The surface that the antibody covers on the small subunit of assimilatory nitrite reductase [NAD(P)H] from Nitrospirota is built mainly from loops, with contributions from strands and a little helix. It mixes aromatic rings, prolines, charged side chains and exposed backbone.

The target sequence is: MEGFLCVAKVEEIPPGQVKLVQVNERAIAVFNVDGRFHAIYNECPHEGGPLHKGRLKGHVVSCPWHDLAFDVRNGQGTDGGGYCVGSYDVRVEDGQIFVGGRRRV

The starting antibody Fv is: VH: EVQLVQSGAEVKKPGESLKISCKGSGYTSNFFLIGWVRQMPGEGLEWLGIIIYFKGSAKYSPSFQGQVTISVDKSINTAYLHWSSLKASDTAMYFCARRDMRRDAEEPLDDYKEPWGQGTLVTVSS VL: EIQMTQSPSTLSASVGDRVTITCRASQSIEKYLAWYQQKPGKAPKLLIYKASNLQSGVPSRFSASGSGTEFTLTISGLQPDDFATYYCQQRMEAPLAFGQGTKVEIK

Folding the sequences together gives this model.
């Protein structure tokens, strides 16, 4: 798969779970939400708080420092203010998860 | 340059209310956090909580949950720490600190600053 | 909650000495640790963020390393301005606990 890196097998990330992976020296959090995988940059805008340690509810992950939250499907902050993390293309083939480039906002 | 100036020392009796302030200057946006830290006499630093300035929502240490309120008044660039009923054990130095946020977490992070207020001494005695 | 333990509590040293302060976390905090310097009657000053990054304006004699649960702050060639109390703070998750502090005193 051109421009994509294999980061995990599907069974490594059960529904409701997250895995921190490295994609081209970037820390990316890969979330499984009801069988669909979403990838976002792992560090919160304020100081790099680790989003893979945050609470996931539905498609929304909250930074473990505070109440700032992000939609894992697009990396956008859910509270207003126009803040974001990057979201990344994800493909699943033959039970393997691939992460591509950062998606346009 | 962002500076934080805290309100002056307070001498209070148990059961009184108190609101101390942390006023910022040099603000060009409202996209930052304000944290509060306590230091009891002769003791170390204790994290009280933080507030997301633009949103006005606070998160507290469990040790202080329900005992203080953190709030902001954006019209005068000020954050507050508020007790509805002081206790003698609230006697301490209180510091505020600011941490800026980037709107896109993946923008290059230049050298960031963490300005602190000078501290407010609160003395609660009967 | 993540607990932070510093050692030693007090350290006596002379100008020119190399001093090392250790901070241990009760669970992995990866690289999310800060170091602060505080002088009596003053607010803390940030020295190090993300375990090893020197804050702008902090002298190069300060350095730090560590990840996971073990972290060190080193002052190489102690100066009179460095006699102070030092705190680590974990920044992995709230409550953002501090260590109990290490006082560096003149010998």
């Amino acid at each position: 798969m051109e421009g994509f890196l294999c980061v995990a097998k599907v069974e490594e990330i059960p529904p409701g779970q997250v895995k921190l992976v490295q994609v081209n020296e970037r820390a990316i959090a890969v979330f499984n939400v009801d069988g669909r995988f979403h990838a976002i940059y792992n560090e919160c805008p304020h100081e790099g708080g680790p989003l893979h340690k945050g609470r996931l509810k539905g498609h929304v992950v909250s930074c473990p420092w505070h109440d700032l939250a992000f939609d894992v499907r697009n990396g956008q902050g859910t509270d207003g203010g126009g803040y974001c993390v990057g979201s990344y293309d994800v493909r699943v083939e033959d039970g393997q998860i691939f992460v591509g480039g950062r998606r346009r906002v | 340059e962002v500076q934080l100036v805290q309100s002056g020392a307070e001498v209070k009796k148990p059961g009184e209310s108190l609101k101390i302030s942390c006023k910022g200057s040099g603000y060009t946006s409202n996209f930052f956090l304000i944290g509060w830290v306590r230091q009891m006499p002769g003791e170390g630093l204790e994290w009280l909580g933080i507030i997301i300035y633009f949103k006005g929502s606070a998160k507290y240490s469990p040790s202080f949950q329900g005992q203080v309120t953190i709030s902001v008044d954006k019209s005068i660039n000020t954050a507050y720490l508020h007790w509805s009923s002081l206790k003698a054990s609230d006697t301490a130095m209180y510091f505020c600190a600011r941490r800026d946020m980037r709107r896109d977490a993946e923008e290059p992070l230049d050298d960031y600053k963490e300005p602190w207020g000078q501290g407010t001494l609160v003395t609660v005695s009967s | 909650e993540i607990q932070m333990t510093q050692s030693p509590s007090t350290l006596s040293a002379s100008v020119g000495d190399r001093v090392t302060i250790t901070c241990r976390a009760s669970q992995s905090i990866e690289k999310y640790l800060a170091w602060y310097q505080q002088k009596p009657g003053k607010a803390p000053k940030l020295l190090i963020y993300k375990a090893s990054n020197l804050q702008s304006g902090v002298p190069s004699r300060f350095s730090a390393s560590g990840s996971g649960t073990e972290f060190t702050l080193t002052i190489s060639g102690l100066q009179p301005d460095d006699f102070a109390t030092y705190y680590c703070q974990q920044r992995m998750e709230a409550p953002l606990a501090f260590g109990q502090g290490t006082k560096v005193e003149i010998k």

All structures here are computed, and the consequences of each substitution are deduced from the modelled interface, with nothing measured. Numbering runs sequentially along each chain and follows no antibody scheme. Binder residues carry the label VH or VL, and unlabelled residues belong to the target. Each candidate is made from, and compared with, the best design so far, called the template.

The first candidate combines VH p.Asp100Asn with VL p.Leu96Met and is a poorer predicted binder. VL Leu96, in CDR-L3, rests against the indole ring of Trp65, whereas the more flexible methionine only grazes His66. VH Asp100, in CDR-H3, hardly reaches His46, and the asparagine finds no stable partner. VL Glu30 also loses its hydrogen bond to His52. Looser packing around Trp65 is a plausible cause, although the two substitutions cannot be separated.

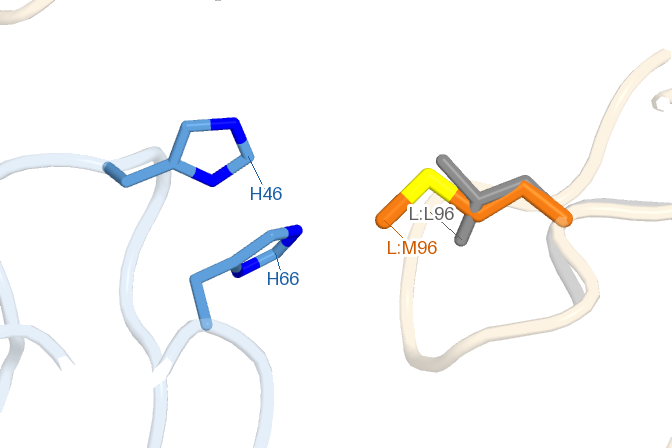
VL p.Leu96Met is shown near His46 and His66, with the old binder laid onto the new pose, the old side chain gray, the new one orange and target residues blue. Dashes in these pictures mark polar contacts in a single prediction; the text counts only contacts that most of the models share.

With VH p.Phe31Gln and VL p.Leu96Phe, predicted affinity is much lower. In CDR-H1, VH Phe31 lies against Tyr83, while the polar glutamine meets Gly81 instead. VL Phe96 still contacts Trp65, but nearby VL Ala94 loses its backbone hydrogen bond to Pro64, and VH Arg103 loses its bond to Gly81. The missing aromatic pairing, the extra bulk beside Trp65, or both may be responsible.

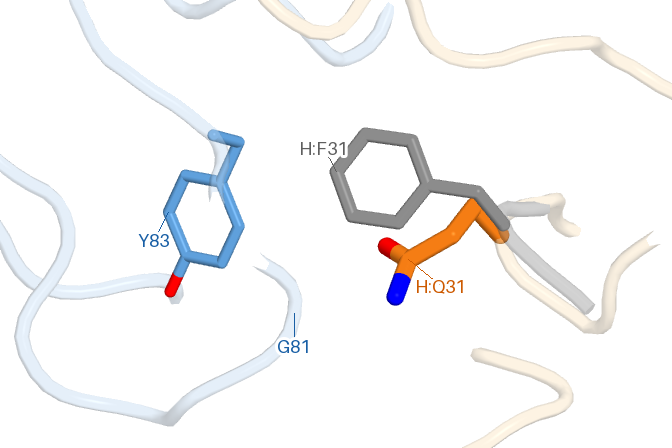
VH p.Phe31Gln is shown with Gly81 and Tyr83.

VH p.Lys55Leu is predicted to be tolerated, ranking about level with the template, which stays unchanged. The CDR-H2 lysine both packs against Asp79 and forms a salt bridge with it, and leucine keeps only the packing. VH Phe54 slips off Leu68, while VH Lys59 gains a salt bridge to Asp67. The original ion pair therefore seems dispensable, perhaps because the new one compensates.

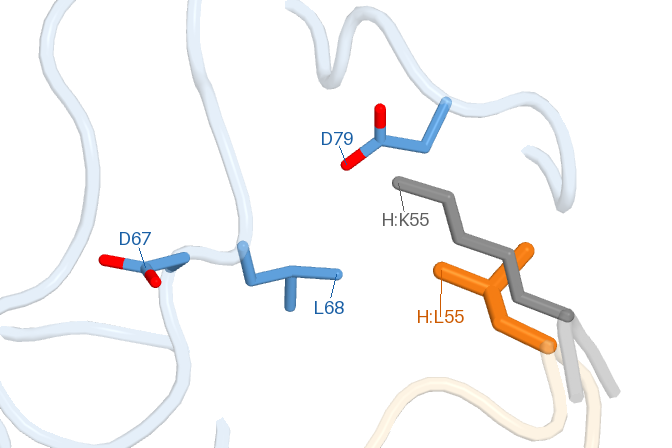
VH p.Lys55Leu is shown with Asp67, Leu68 and Asp79.

Together, VH p.Phe54Val and VH p.Met101Leu are expected to reduce affinity sharply. The ring of VH Phe54 spans Leu68, Gly80, Gly81 and Tyr83, whereas the short valine only brushes Asp79 and Gly81. In CDR-H3, VH Met101 reaches both His46 and Leu68, but leucine reaches only His46. The backbone bond from VH Arg102 to Pro45 also disappears. Both substitutions withdraw from Leu68, suggesting that this hydrophobic patch needs side chains with enough reach to cover it.

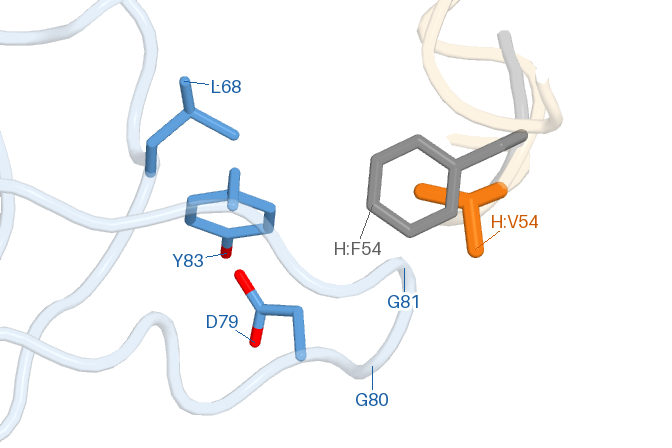
VH p.Phe54Val is shown with Leu68, Asp79, Gly80, Gly81 and Tyr83.

The candidate carrying VH p.Arg103Ser and VL p.Leu96Phe ranks far lower. Serine preserves the main-chain hydrogen bond between this CDR-H3 position and Cys84, but lacks the arginine's bond to the Gly81 backbone. VL Phe96 touches Trp65 and His66, while VL Arg91 loses its backbone bond to Trp65. As in the earlier candidate with this phenylalanine, a CDR-L3 backbone bond gives way, which hints at crowding without establishing it.

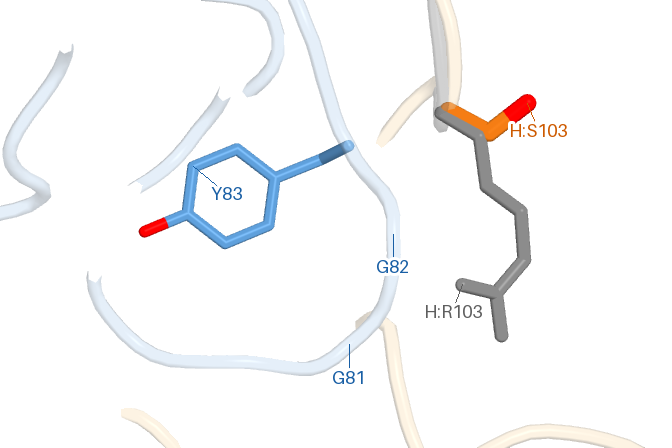
VH p.Arg103Ser is shown with Gly81, Gly82 and Tyr83.

Pairing VH p.Ser57Met with VH p.Arg103Asp is predicted to be severely damaging. The model cannot place this candidate with confidence, so its contacts are unknown. In the template, VH Ser57 of CDR-H2 sits at the edge of Asp67, and VH Arg103 bonds to the Gly81 backbone. Aspartate, like serine, is much shorter than arginine, and it cannot donate a side-chain hydrogen bond to a carbonyl. The larger methionine may also fit poorly.

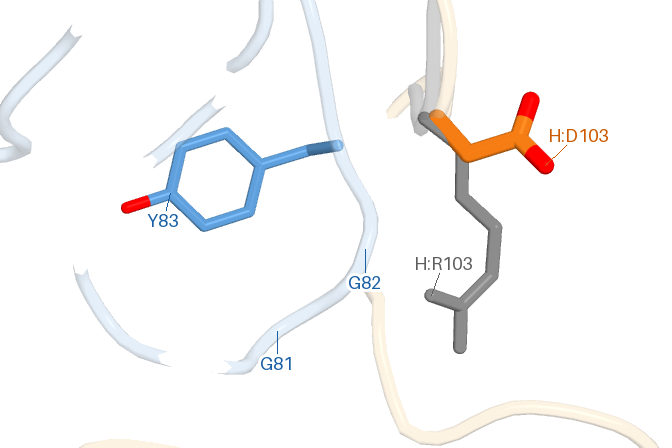
VH p.Arg103Asp is shown with Gly81, Gly82 and Tyr83.

VL p.Glu93Val gives a better predicted binder and becomes the template. Both the old and new CDR-L3 side chains lie against Pro64, and the only other difference is that VL Met92 leaves Pro50. The contacts thus show no obvious gain. One reasonable inference is that a compact hydrophobic group suits the proline ring better than a carboxylate, which gives up water there without gaining a charged partner.

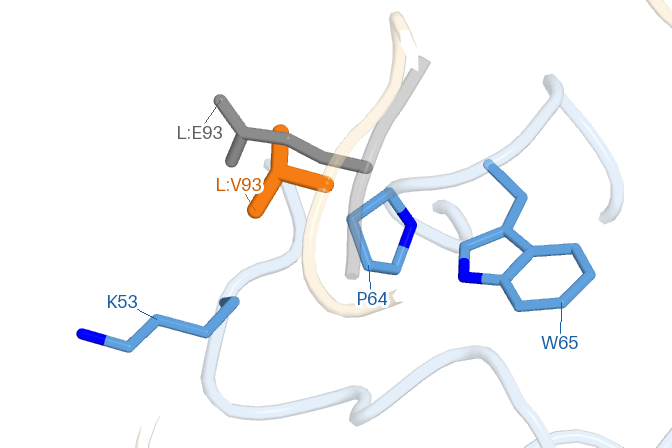
VL p.Glu93Val is shown with Lys53, Pro64 and Trp65.

VH p.Glu106Gly with VL p.Arg91Gln is expected to enhance affinity, and both pass into the template. The CDR-H3 glutamate forms salt bridges with Arg26 and the target's Arg102, packs against Tyr41 and Tyr88, and hydrogen-bonds to Gly86 and Tyr88. Glycine gives up the side chain and bonds to Arg26 and Tyr88 through its backbone. Meanwhile VH Ala105 gains a main-chain bond to Gly86, and VH Glu107 takes up a salt bridge with Arg26. VL Gln91 retains the arginine's packing and backbone bond at Trp65. Glycine may let the loop settle more closely, though the glutamine could contribute too.

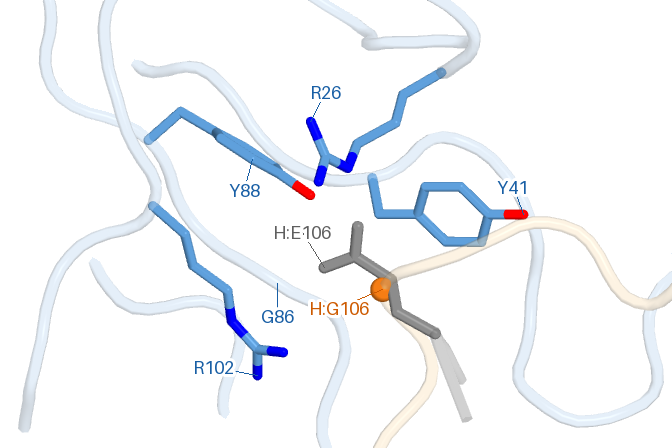
VH p.Glu106Gly is shown with the target's Arg26, Tyr41, Gly86, Tyr88 and Arg102.

Predicted affinity is higher with VH p.Lys59Glu and VH p.Tyr112Ile, and this candidate becomes the template. In CDR-H2, VH Lys59 skims Pro64, Trp65 and His66, and glutamate skims only the latter two. In CDR-H3, isoleucine packs against Glu47 as the tyrosine does. VH Arg99 comes away from Trp65, so that contact appears not to be essential. These small differences do not explain the gain or assign it to either substitution.

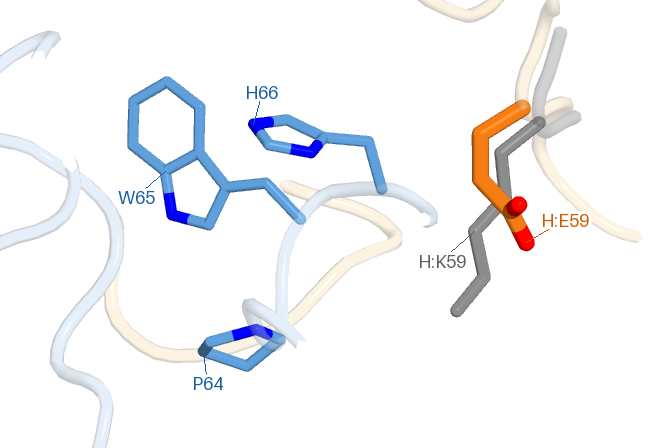
VH p.Lys59Glu is shown with Pro64, Trp65 and His66.

Introducing VH p.Glu59Asp and VL p.Met92Phe yields a candidate that ranks lower. The aspartate packs against His66 but brings its negative charge close to Asp67, a repulsion that the longer glutamate may be able to avoid. In CDR-L3, phenylalanine keeps the methionine's contact with Lys53 and adds Pro50. However, VL Glu30 loses its salt bridge to Lys53, and VL Tyr32 leaves His52. Either the repulsion or the disturbance of CDR-L1 could outweigh the added packing.

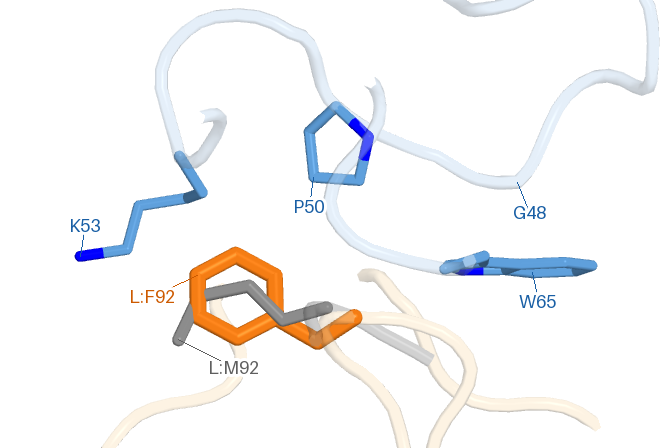
VL p.Met92Phe is shown with Gly48, Pro50, Lys53 and Trp65.

VH p.Phe31Leu plus VH p.Phe54Ile makes a much poorer predicted binder. Both replacements still touch Tyr83, but isoleucine lacks the contacts that VH Phe54 makes with Leu68 and Gly81. Farther away, the salt bridge between VL Lys50 and Glu47 is lost. As with valine at VH position 54, hydrophobicity alone seems insufficient, since a broad, flat ring can cover a glycine-rich loop that a branched chain cannot. The share due to VH Leu31 remains unknown.

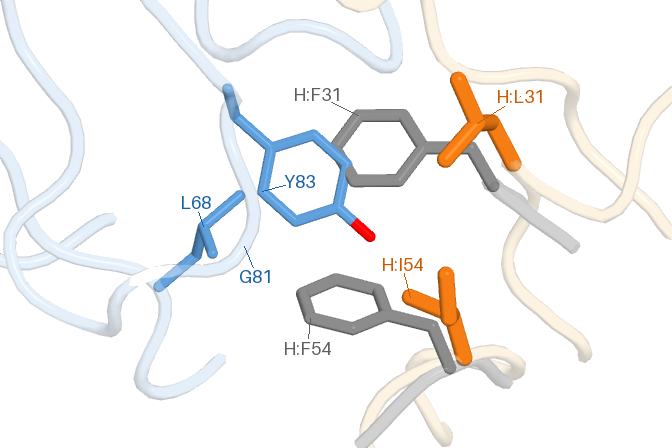
VH p.Phe54Ile and VH p.Phe31Leu are shown with Leu68, Gly81 and Tyr83.

On its own, VL p.Glu30Ser is expected to reduce affinity greatly. The CDR-L1 glutamate hydrogen-bonds to His52 and pairs with Lys53, both in a helical stretch of the target. Serine, short and uncharged, makes no lasting contact, and VL Tyr32 also loses its hold on His52. This suggests that the carboxylate anchors one edge of the interface and helps position the neighbouring ring.

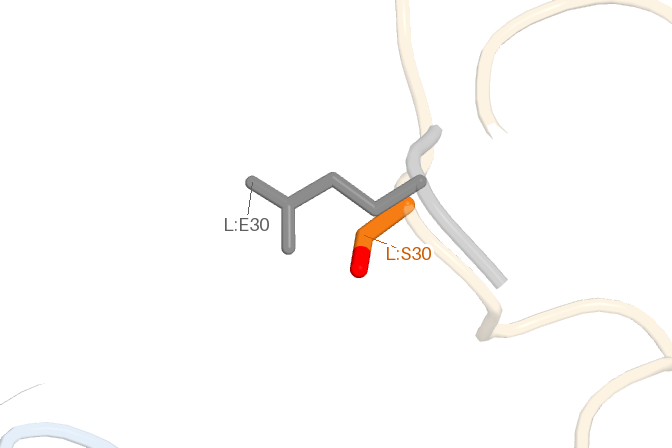
VL p.Glu30Ser is shown with the old binder laid onto the new pose and no target residue close enough to be drawn.

Predicted affinity is also far lower with VL p.Tyr32Asn. In the template, this CDR-L1 tyrosine packs against Pro50 and His52 while hydrogen-bonding to Glu43. The candidate has no reliably modelled binding position. Asparagine can form hydrogen bonds, but probably lacks the length and ring surface to serve all these partners at once.

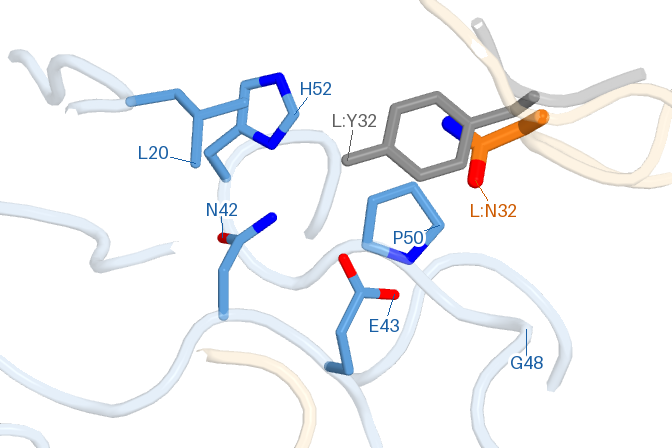
VL p.Tyr32Asn, laid onto the template's pose, is shown with Leu20, Asn42, Glu43, Gly48, Pro50 and His52.

VH p.Ile52Phe ranks far below the template. The CDR-H2 isoleucine fits against His66 and Leu68, and with phenylalanine in its place the model finds no convincing arrangement of the complex. A rigid ring may simply be too large for this space, even though a ring seems well suited to nearby VH position 54.

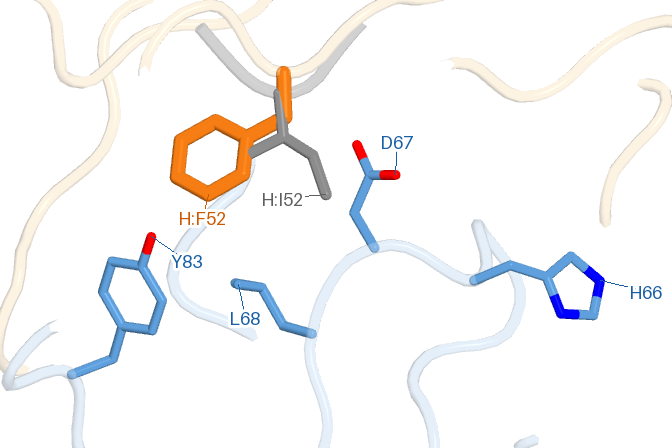
VH p.Ile52Phe is shown with His66, Asp67, Leu68 and Tyr83.

The combination of VH p.Met101Gln and VL p.Leu96Ile is predicted to be highly damaging. In the template, VH Met101 lies across Pro45, His46 and Leu68, and VL Leu96 meets Trp65. The candidate's placement is too uncertain to reveal new contacts. Glutamine brings a polar amide to a largely nonpolar patch, and isoleucine moves the branch point toward the backbone. Given the earlier leucine at VH position 101, both shape and polarity may matter there, but neither substitution is tested alone.

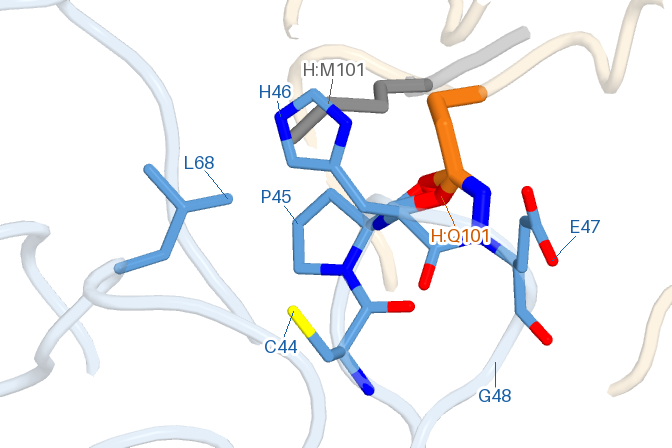
VH p.Met101Gln is shown with Cys44, Pro45, His46, Glu47, Gly48 and Leu68.

VH p.Pro108Leu produces a much poorer predicted binder. The CDR-H3 proline only brushes Glu25, Arg26, Tyr41 and Glu47, and leucine stays in light contact with Glu25 and Tyr41. More telling are its neighbours: VH Gly106 loses its backbone bond to Tyr88, and VH Glu107 no longer packs against Arg26. New contacts between VH Arg99 and His46 do not compensate. Proline's constrained backbone probably holds the loop in a useful shape.

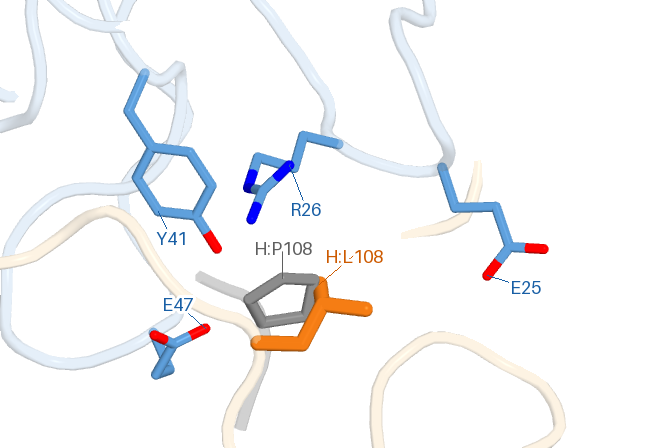
VH p.Pro108Leu is shown with Glu25, Arg26, Tyr41 and Glu47.

With VH p.Pro108Asp and VL p.Leu96Phe, the candidate ranks far lower, and the model offers no trustworthy complex. Aspartate, like leucine, removes the proline's constraint, and it would also add negative charge near Glu25 and Glu47. Phenylalanine again puts extra bulk where VL Leu96 meets Trp65. Either could account for the result.

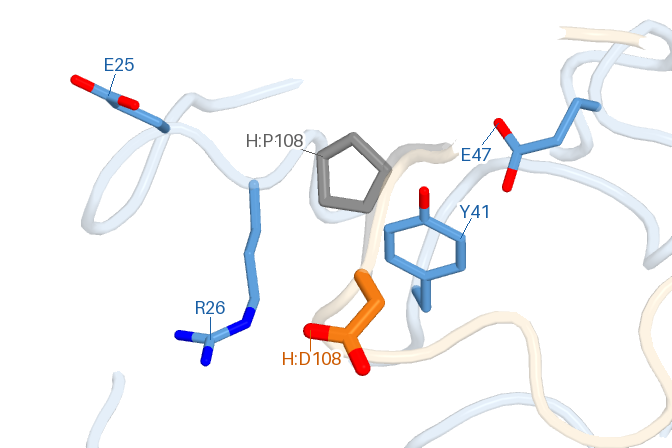
VH p.Pro108Asp, laid onto the template's pose, is shown with Glu25, Arg26, Tyr41 and Glu47.

The best design overall carries VH p.Lys59Glu, p.Glu106Gly and p.Tyr112Ile together with VL p.Arg91Gln and p.Glu93Val. It is a far better predicted binder than the starting antibody, and its interface is modelled with confidence.

Its sequence is: VH: EVQLVQSGAEVKKPGESLKISCKGSGYTSNFFLIGWVRQMPGEGLEWLGIIIYFKGSAEYSPSFQGQVTISVDKSINTAYLHWSSLKASDTAMYFCARRDMRRDAGEPLDDIKEPWGQGTLVTVSS VL: EIQMTQSPSTLSASVGDRVTITCRASQSIEKYLAWYQQKPGKAPKLLIYKASNLQSGVPSRFSASGSGTEFTLTISGLQPDDFATYYCQQQMVAPLAFGQGTKVEIK

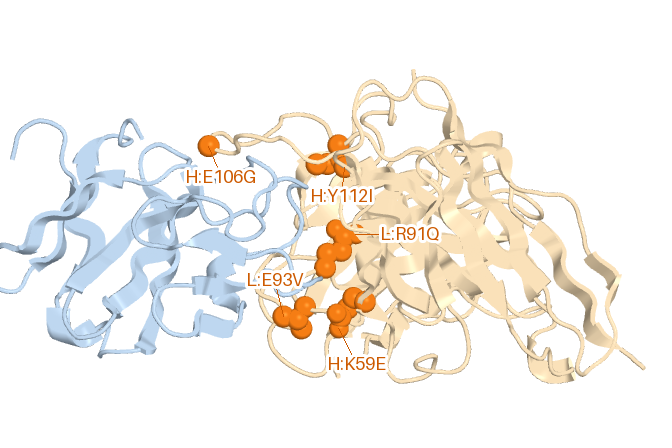
The whole final complex is shown with the target pale blue, the binder pale orange and the side chains that differ from the start as orange spheres.

Against this target, the predictions favor closely fitted hydrophobic groups over the loops: VH Ile52 at His66 and Leu68, and a small nonpolar VL Val93 at Pro64. With less certainty, because the evidence comes from paired substitutions, they favor aromatic rings at VH positions 31 and 54 around Tyr83, methionine at VH 101 across Pro45, His46 and Leu68, and leucine at VL 96 against Trp65. Around His52, they favor an acidic VL Glu30 that also reaches Lys53, and VL Tyr32, whose ring and hydroxyl can engage Pro50 and Glu43.

In CDR-H3, the predictions favor a loop that presents its backbone to Pro45, Cys84, Gly86 and Tyr88, with proline at VH 108 and, more tentatively, glycine at VH 106 and arginine at VH 103 reaching Gly81. Salt bridges vary in value, since those of VH Lys55 and VH Glu106 can be given up without a predicted penalty. The changes to avoid are enlarging VH Ile52 to a ring, shortening VL Glu30 or VL Tyr32, and replacing VH Pro108, along with, probably, uncovering Leu68, crowding Trp65 or bringing a carboxylate close to Asp67.